Designing a minibinder against Autophagy-related protein 16-1

The target is Autophagy-related protein 16-1: MAAKFLGEPSKVITGSHDRTLKIWDLRSRMCTETKFAGSSCNDLVTSDGAGSTIISGHFDKRIRFWDIRTEMSANHIMLQGKVTSLDLSRDSNYLLACVRDDTIQLIDLRMNTIVRSFSHDSFKVGCDWSRAAFGPGGRLLAVGAADGAAYVWNTHSGKLEAVLKDHTTAVTAVSWHPQSGLLASVDRAKRAVIWGDL

The starting binder is: GVKVRKKGKRIIIEGPAFTHEHFMRIVAEAMDFASFVMRKRKEEGIELTEKELEKELRRYIKDIIEEAIRERNLKKYDYEIVIKPRNN

Predicted complex (target, then binder):
């Protein structure tokens, strides 16, 4: 289940296994709107500003696009596996999707099309909640893998820049430091590694 | 209280068990600290050895963990935080 604020601190959107997205008013603690997806939601992101666009990733291999004003999805992108995570670029023009077919997809949100796919023979998604993330400035992406490595691709060229191996169990999450370019990787055994030039 | 020690490249934190949320906060704070040290080296010419960096990072993390102990519900876990060059 995923949750995000909707620009105002009193409103939250959630996605759940009941195949809906729901908008809640935190002051009343009541669901005020329901959006019907038809498939379990694994993750969601919201655009910033007045755009009011919600993007959700689902078990049925779809990324769905929602206008906050409507009950039904306006558009979708079909993938080849379950969506395990979404990450929005800082400028809101690009979306990363981590997909259970062992790929990372880069989507141009201005065209709602996949513009690049990242894969490597050794890269396997380690769990249904694996998270891929843009680095600061958007030049790199990172994602954890089943083999205990964090994989780093150049988003512009598609080149695999690094395979950062230290963990003995699957790496399920990565996090970039916003200013320094340091990267943290976290495994299933609650160990963390911080990568960088110190 | 909380004990922070180094074992090889690992920083081992022993204390009350941490929730996943607390663990991720500790990781984020460790990255903030490492970034601060990198900035000091670049801007002021201060160059910390790996040993000195570990000492300061251990102190910083210990302070964060001692704040978390007030929760009383944390269970003891072994946590490892390792700082490595990206070229590995």
């Amino acid at each position: 289940m995923a949750a995000k604020f909707l620009g105002e601190p009193s409103k939250v959107i959630t996605g759940s296994h009941d195949r809906t997205l729901k908008i809640w008013d935190l002051r009343s603690r009541m669901c005020t709107e329901t959006k019907f997806a038809g498939s379990s939601c694994n993750d969601l992101v919201t655009s910033d500003g007045a755009g009011s666009t919600i993007i959700s990733g689902h078990f049925d291999k779809r990324i769905r696009f929602w206008d906050i004003r409507t009950e039904m999805s306006a558009n979708h992108i079909m993938l080849q596996g379950k969506v395990t995570s979404l990450d929005l670029s800082r400028d809101s023009n690009y979306l990363l999707a981590c997909v259970r077919d062992d790929t990372i997809q880069l989507i141009d949100l201005r065209m709602n099309t996949i513009v690049r796919s990242f894969s490597h023979d050794s890269f396997k998604v380690g769990c249904d909640w694996s998270r891929a993330a843009f680095g600061p400035g958007g030049r790199l992406l990172a994602v954890g893998a089943a083999d205990g490595a964090a994989y780093v691709w150049n988003t512009h060229s598609g080149k695999l820049e690094a395979v950062l191996k230290d963990h003995t169990t699957a790496v399920t999450a990565v996090s970039w430091h916003p200013q320094s370019g340091l990267l943290a990787s976290v495994d299933r055994a609650k160990r963390a590694v911080i990568w960088g030039d110190l | 209280g909380v004990k922070v020690r180094k074992k090889g490249k690992r920083i081992i934190i022993e204390g009350p068990a941490f929730t996943h949320e607390h663990f991720m906060r500790i990781v984020a704070e460790a990255m903030d600290f490492a970034s601060f040290v990198m900035r000091k080296r670049k801007e002021e010419g201060i160059e910390l050895t790996e040993k000195e960096l570990e000492k300061e990072l251990r102190r910083y993390i210990k302070d964060i963990i001692e704040e978390a102990i007030r929760e009383r519900n944390l269970k003891k876990y072994d946590y490892e935080i390792v700082i490595k060059p990206r070229n590995n």

All structures and effects on binding described here come from computation, not from experiment.

1. F23Y + A34R is predicted to impair binding severely relative to the starting design, which remains the template, the best design so far. In the binder's first helix, Phe23 packs against target Val186, Lys190, Arg191 and Ala192, while Ala34 grazes target Leu182 and Leu198. The candidate has no reliable pose. An added hydroxyl or a long charged side chain may fit poorly here, but the two cannot be separated.

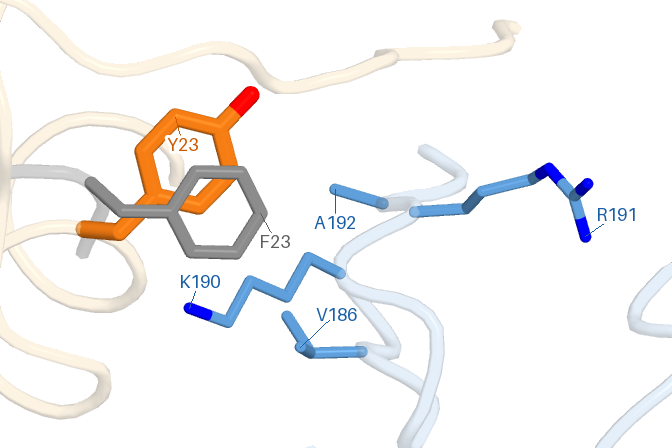
F23Y beside target Val186, Lys190, Arg191 and Ala192, with the old side chain gray, the new one orange and target residues blue. Dashes in these pictures mark polar contacts in a single prediction; the text counts only contacts that most of the models share.

2. S35E + N73G + I81R + R86I is predicted to improve binding greatly and becomes the template. Binder Glu35 packs on target His177 as serine did, and loop position 73 stays out of contact. Position 81, in the third strand, loses a faint contact, and position 86 leaves target Leu164, Gly181 and Trp195. Binder Lys84 also loses its salt bridge to target Asp166, while binder Lys6 and Met38 gain contacts with target Leu198 and Asp197, respectively. These changes do not readily explain so large a gain.

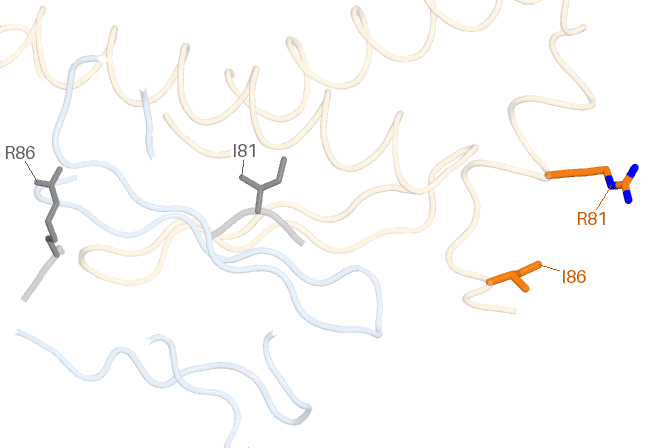
R86I and I81R, with the old binder laid onto the new pose and no target residue near enough to draw.

3. With K9N + R10E + E14N + M38E, predicted binding is much impaired, and the template stands. In and beside the binder's second strand, Lys9, Arg10 and Glu14 form salt bridges with target Asp197, Asp166 and Arg191, respectively. All are lost as the pose shifts, along with backbone hydrogen bonds to target Ile194 and Gly196. Binder Glu38 only brushes target Leu182 and Asp197, where methionine packed, and Asp197 may repel it. Disrupted strand pairing probably contributes to the loss.

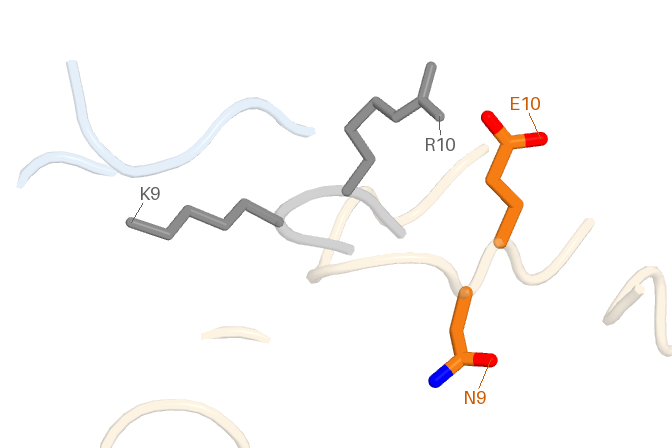
R10E and K9N, with the old binder laid onto the new pose and no target residue within drawing range.

4. D32N + D78P is predicted to improve binding, and both replacements enter the template. Binder Asn32 hydrogen-bonds to target His177 just as aspartate did, so this bond needs no negative charge. Position 78 makes no lasting target contact before or after. Proline may stiffen the binder, but the contacts do not reveal the source of the gain.

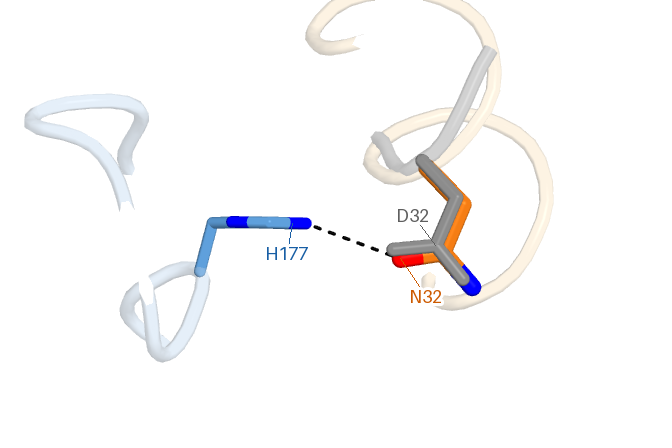
D32N next to target His177.

5. K9I + R10W + F18W + V27W is predicted to impair binding sharply and is discarded. Binder Ile9 and Trp10 give up the salt bridges to target Asp197 and Asp166, instead packing on target Leu164 and bonding to the backbone of target Gly196, respectively. Loop position 18 remains out of contact. Binder Val27 rests on target Ala192, whereas Trp27, in a shifted pose, lies against target His177, Leu182, Leu183, Ala184 and Ile194. The indole may be too large for valine's place, displacing the helix.

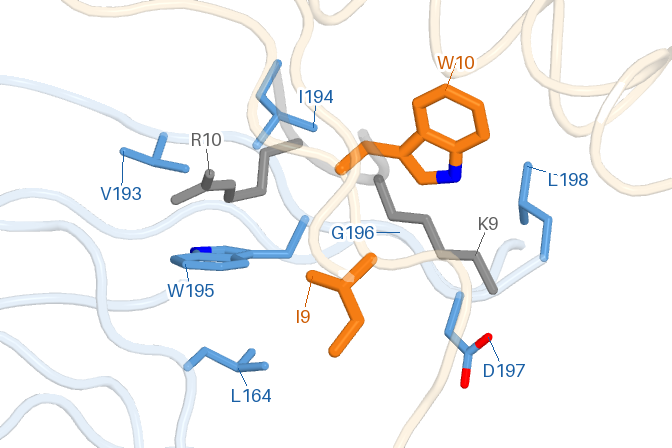
R10W and K9I near target Leu164, Trp195, Gly196 and Asp197.

6. For I11M + I12K + I13A + E35N, the prediction is greatly impaired binding, so the template is kept. Binder Ile11 and Ile13 make backbone hydrogen bonds with target Ile194 and Ala192, and Ile12 packs on target Arg191 and Val193. Binder Glu35 lies against target His177. No dependable pose emerges for the candidate. Beta-branched residues favor strands, so removing three in a row may undermine the pairing.

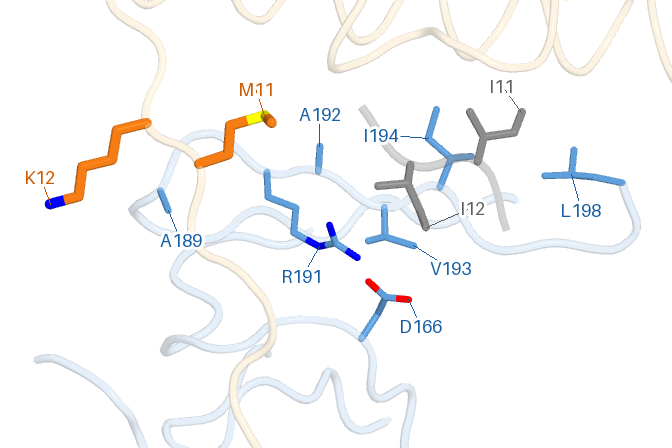
I11M and I12K laid onto the template's pose, near target Arg191, Val193, Ile194 and Leu198.

7. M31N + E35D is predicted to impair binding and is not adopted. Binder Met31 spreads across target Ser175, Trp176, His177, Ala184 and Ile194, but the shorter, polar Asn31 reaches only His177. Binder Asp35 trades packing on that histidine for a hydrogen bond, and the pose moves. The new bond and new packing elsewhere apparently cannot make up for methionine's broad nonpolar contact, though neither replacement is tested alone.

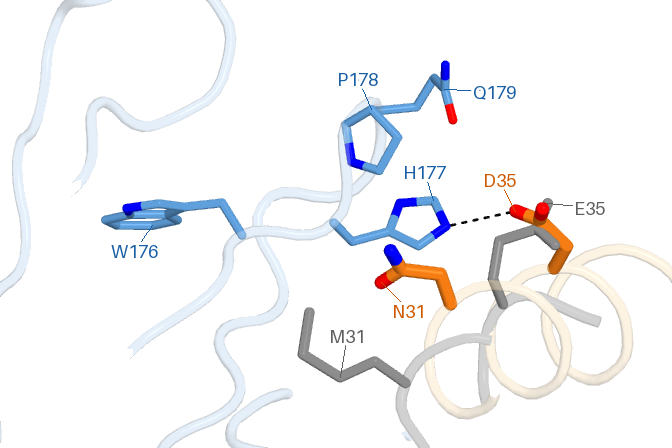
M31N and E35D near target Trp176, His177, Pro178 and Gln179, with the old binder laid onto the new pose.

8. R10E + M38Q + Y77E + R81I is predicted to improve binding and gives the next template. Binder Gln38 exchanges methionine's packing on target Leu182 and Leu198 for a hydrogen bond to the backbone of target Asp197. Binder Glu77 and Ile81, both at positions previously out of contact, form a salt bridge with target Lys190 and pack on target Ile194, respectively. Binder Lys42 gains a salt bridge to Asp197. The pose shifts, with the binder's third strand now pairing along the target in place of its second. This may be why losing binder Arg10's bridge to target Asp166 is tolerated, and it shows that R10E, also in candidate 3, is not invariably harmful.

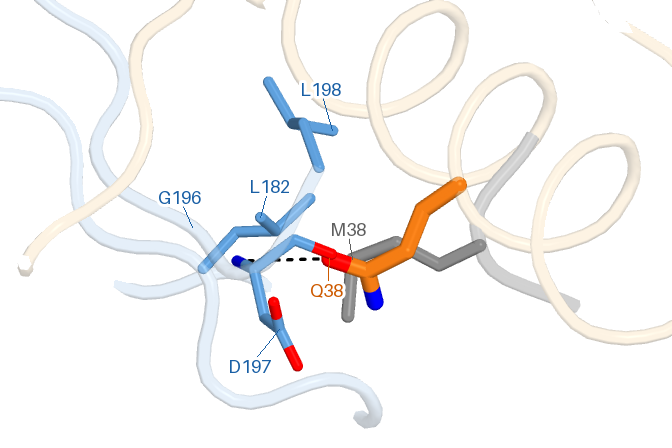
M38Q among target Leu182, Gly196, Asp197 and Leu198.

9. E14K + E29Q + F36W + L57F is predicted to leave binding essentially unchanged, and the template stays. None of these binder positions, in the second strand and the two helices, holds a steady target contact before or after. That probably explains why a charge reversal and larger rings matter so little.

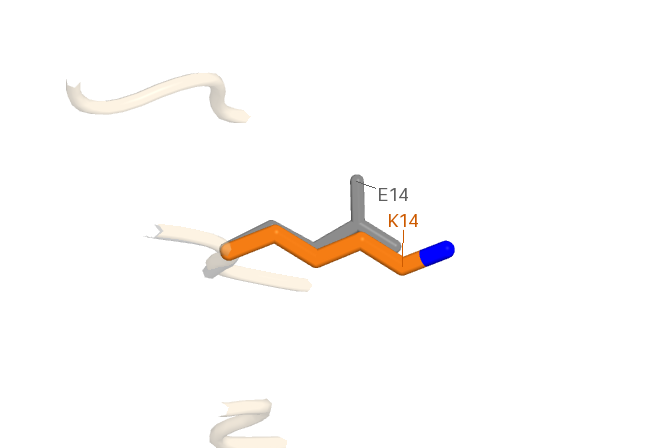
E14K, with no target residue close enough to show.

10. Predicted binding is strongly impaired by F23L + E35M + Y79R + E80I, which is set aside. Binder Leu23 keeps phenylalanine's contact with target Lys190 but loses Val186 and Arg191. Binder Ile80 lacks glutamate's salt bridge to target Arg191 and its backbone bond to Lys190, while binder Arg79 packs on that lysine as tyrosine did, now bringing a like charge. Binder Met35 adds a contact with target Ser180, seemingly too little to offset the weakened grip around Lys190 and Arg191.

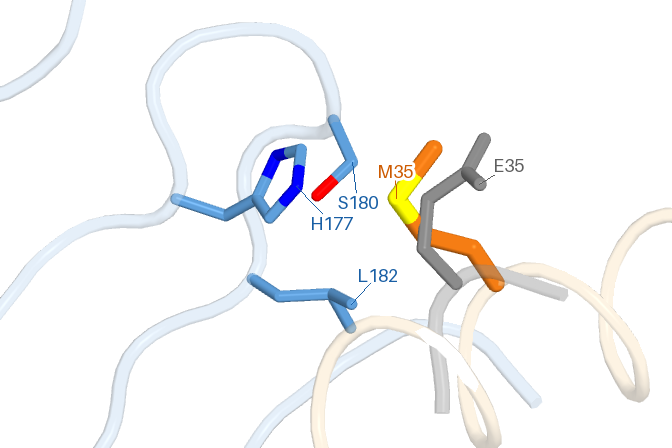
E35M beside target His177, Ser180 and Leu182.

11. E80T + K84D is predicted to impair binding heavily, leaving the template in place. In the binder's third strand, Glu80 bridges to target Arg191, while Lys84 bridges to target Asp166 and packs on target Val193 and Trp195. Both also pair with the target's backbone. Neither Thr80 nor Asp84 holds any steady contact. Threonine cannot form the salt bridge and aspartate may be repelled by Asp166, which plausibly loosens the strand at both ends.

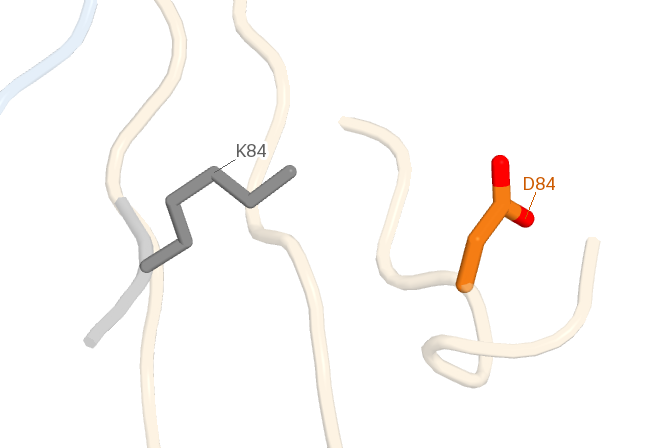
K84D, with the old binder laid onto the new pose and no target residue near enough to draw.

12. V27I + Q38I + I81M + K84E is likewise predicted to impair binding greatly and is dropped. Binder Ile27 preserves the contact with target Ala192. Binder Ile38 packs on target Leu182, but its side chain cannot hydrogen-bond to target Asp197, and binder Met81 loses target Ile194. Binder Glu84 loses all of lysine's contacts, echoing candidate 11 and suggesting that an acid is unsuitable opposite target Asp166.

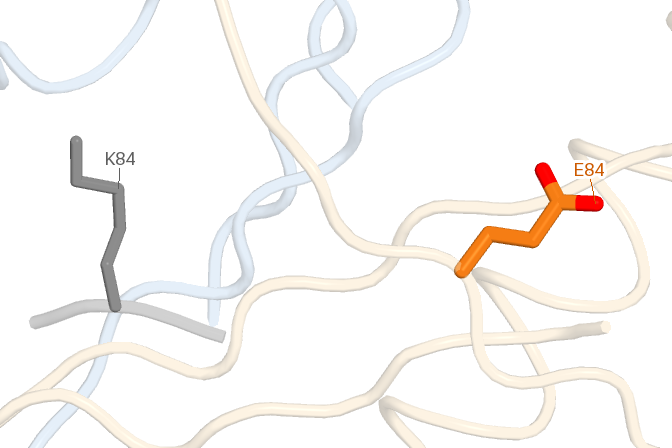
K84E, with the old binder laid onto the new pose and no target residue within drawing range.

13. With N32T + E77F, binding is predicted to be far weaker, and the template is retained. The replacements remove the binder's amide that hydrogen-bonds to target His177 and its carboxylate that pairs with target Lys190. Threonine may be too short, and phenylalanine has no charge to offer, but without a credible pose the cause remains uncertain.

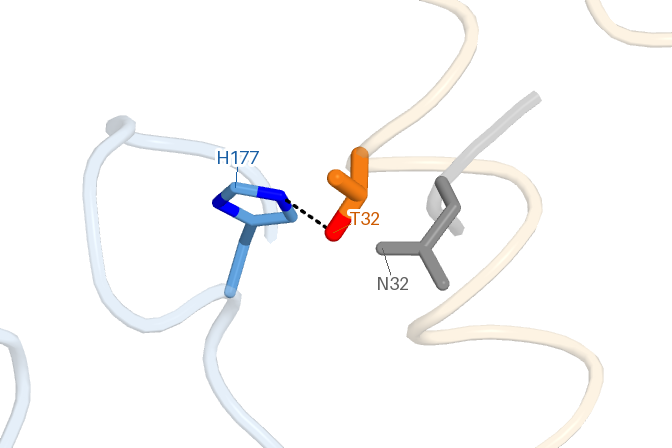
N32T next to target His177.

14. R41K + G73N + K75P + I86R has little predicted effect on binding and is not carried forward. Binder Lys41 packs on target Leu198, which arginine only skims, and loop positions 73 and 75 remain out of contact. Binder Arg86 swaps isoleucine's packing on target Trp195 and Gly196 for hydrogen bonds to the backbone of target Gly181 and Trp195, keeping its backbone bond to Gly196. Binder Lys42 loses its bridge to target Asp197, and binder Glu77 its packing on target Lys190, so gains and losses may cancel.

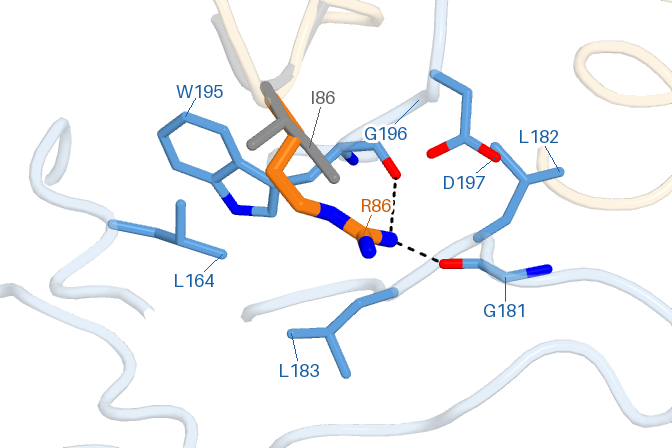
I86R near target Leu164, Gly181, Trp195 and Gly196.

15. R41M + I81W is predicted to impair binding markedly, and the template holds. Binder Arg41 has only a glancing contact with target Leu198, whereas binder Ile81 packs on target Ile194 from the paired strand. The candidate finds no convincing pose. A rigid indole may crowd the strand junction, although a contribution from Met41 cannot be excluded.

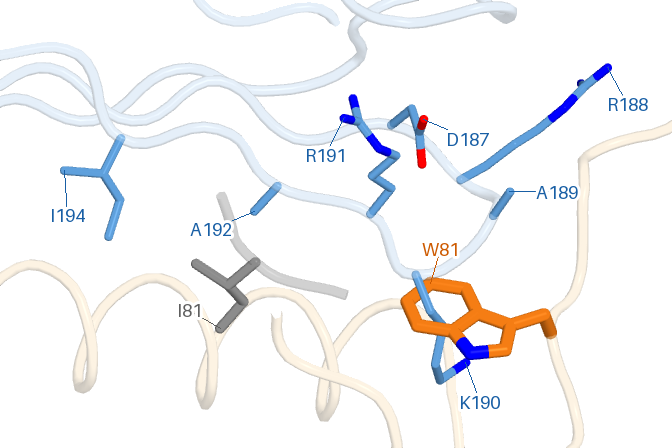
I81W laid onto the template's pose, near target Lys190, Arg191, Ala192 and Ile194.

16. A34L + Q38V + E77Y + V82L is predicted to impair binding greatly and is not kept. Binder Leu34 packs on target Ile194 and Leu198, where alanine has only slight contacts. However, binder Val38 loses the hydrogen bond to target Asp197, and binder Tyr77 the salt bridge to target Lys190. Binder Leu82 packs on target Arg191 and keeps valine's backbone bond to Ala192, but not that to Ile194. The added packing apparently fails to compensate for these lost polar interactions.

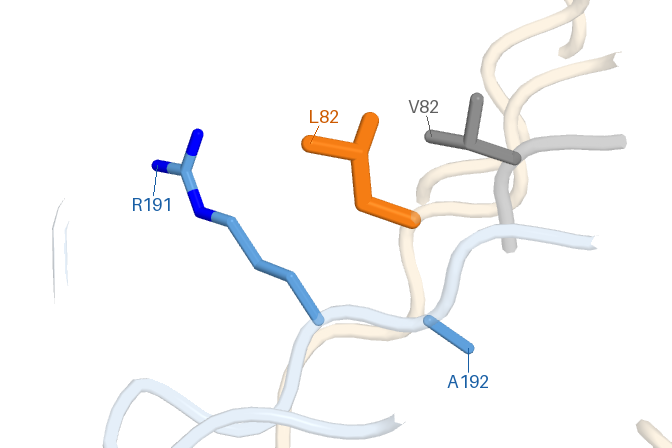
V82L near target Arg191 and Ala192, with the old binder laid onto the new pose.

The best design overall is candidate 8, predicted to bind far better than the start, with a confidently modelled interface. It carries R10E + D32N + S35E + M38Q + N73G + Y77E + D78P + R86I, position 81 having returned to isoleucine.

Its sequence is: GVKVRKKGKEIIIEGPAFTHEHFMRIVAEAMNFAEFVQRKRKEEGIELTEKELEKELRRYIKDIIEEAIRERGLKKEPYEIVIKPINN

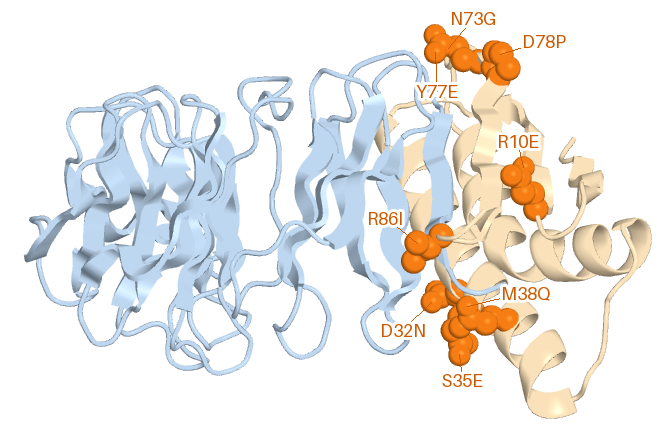
The final complex, with the target pale blue, the binder pale orange and side chains that differ from the start as orange spheres.

The predictions favor a binder that pairs a strand with the target's backbone from Lys190 to Gly196 and lays a helix alongside. On the strand, they favor beta-branched residues at binder positions 81 to 83, flanked by complementary charges: Glu77 for target Lys190, Glu80 for target Arg191 and Lys84 for target Asp166.

On the helix, they favor binder Phe23 and Met24 against target Val186, a compact Val27 against target Ala192, and a long, nonpolar Met31 across target His177, Leu182, Ala184 and Ile194. Polar residues complete this face, with binder Asn32 and Glu35 at target His177, and binder Gln38 and Lys42 at target Asp197.

Because replacements come in groups, these individual preferences are inferences. The predictions argue against acids at binder position 84, tryptophan at 27 or 81, a short polar residue at 31, and exchanging the polar partners at 38, 77 and 80 for nonpolar side chains.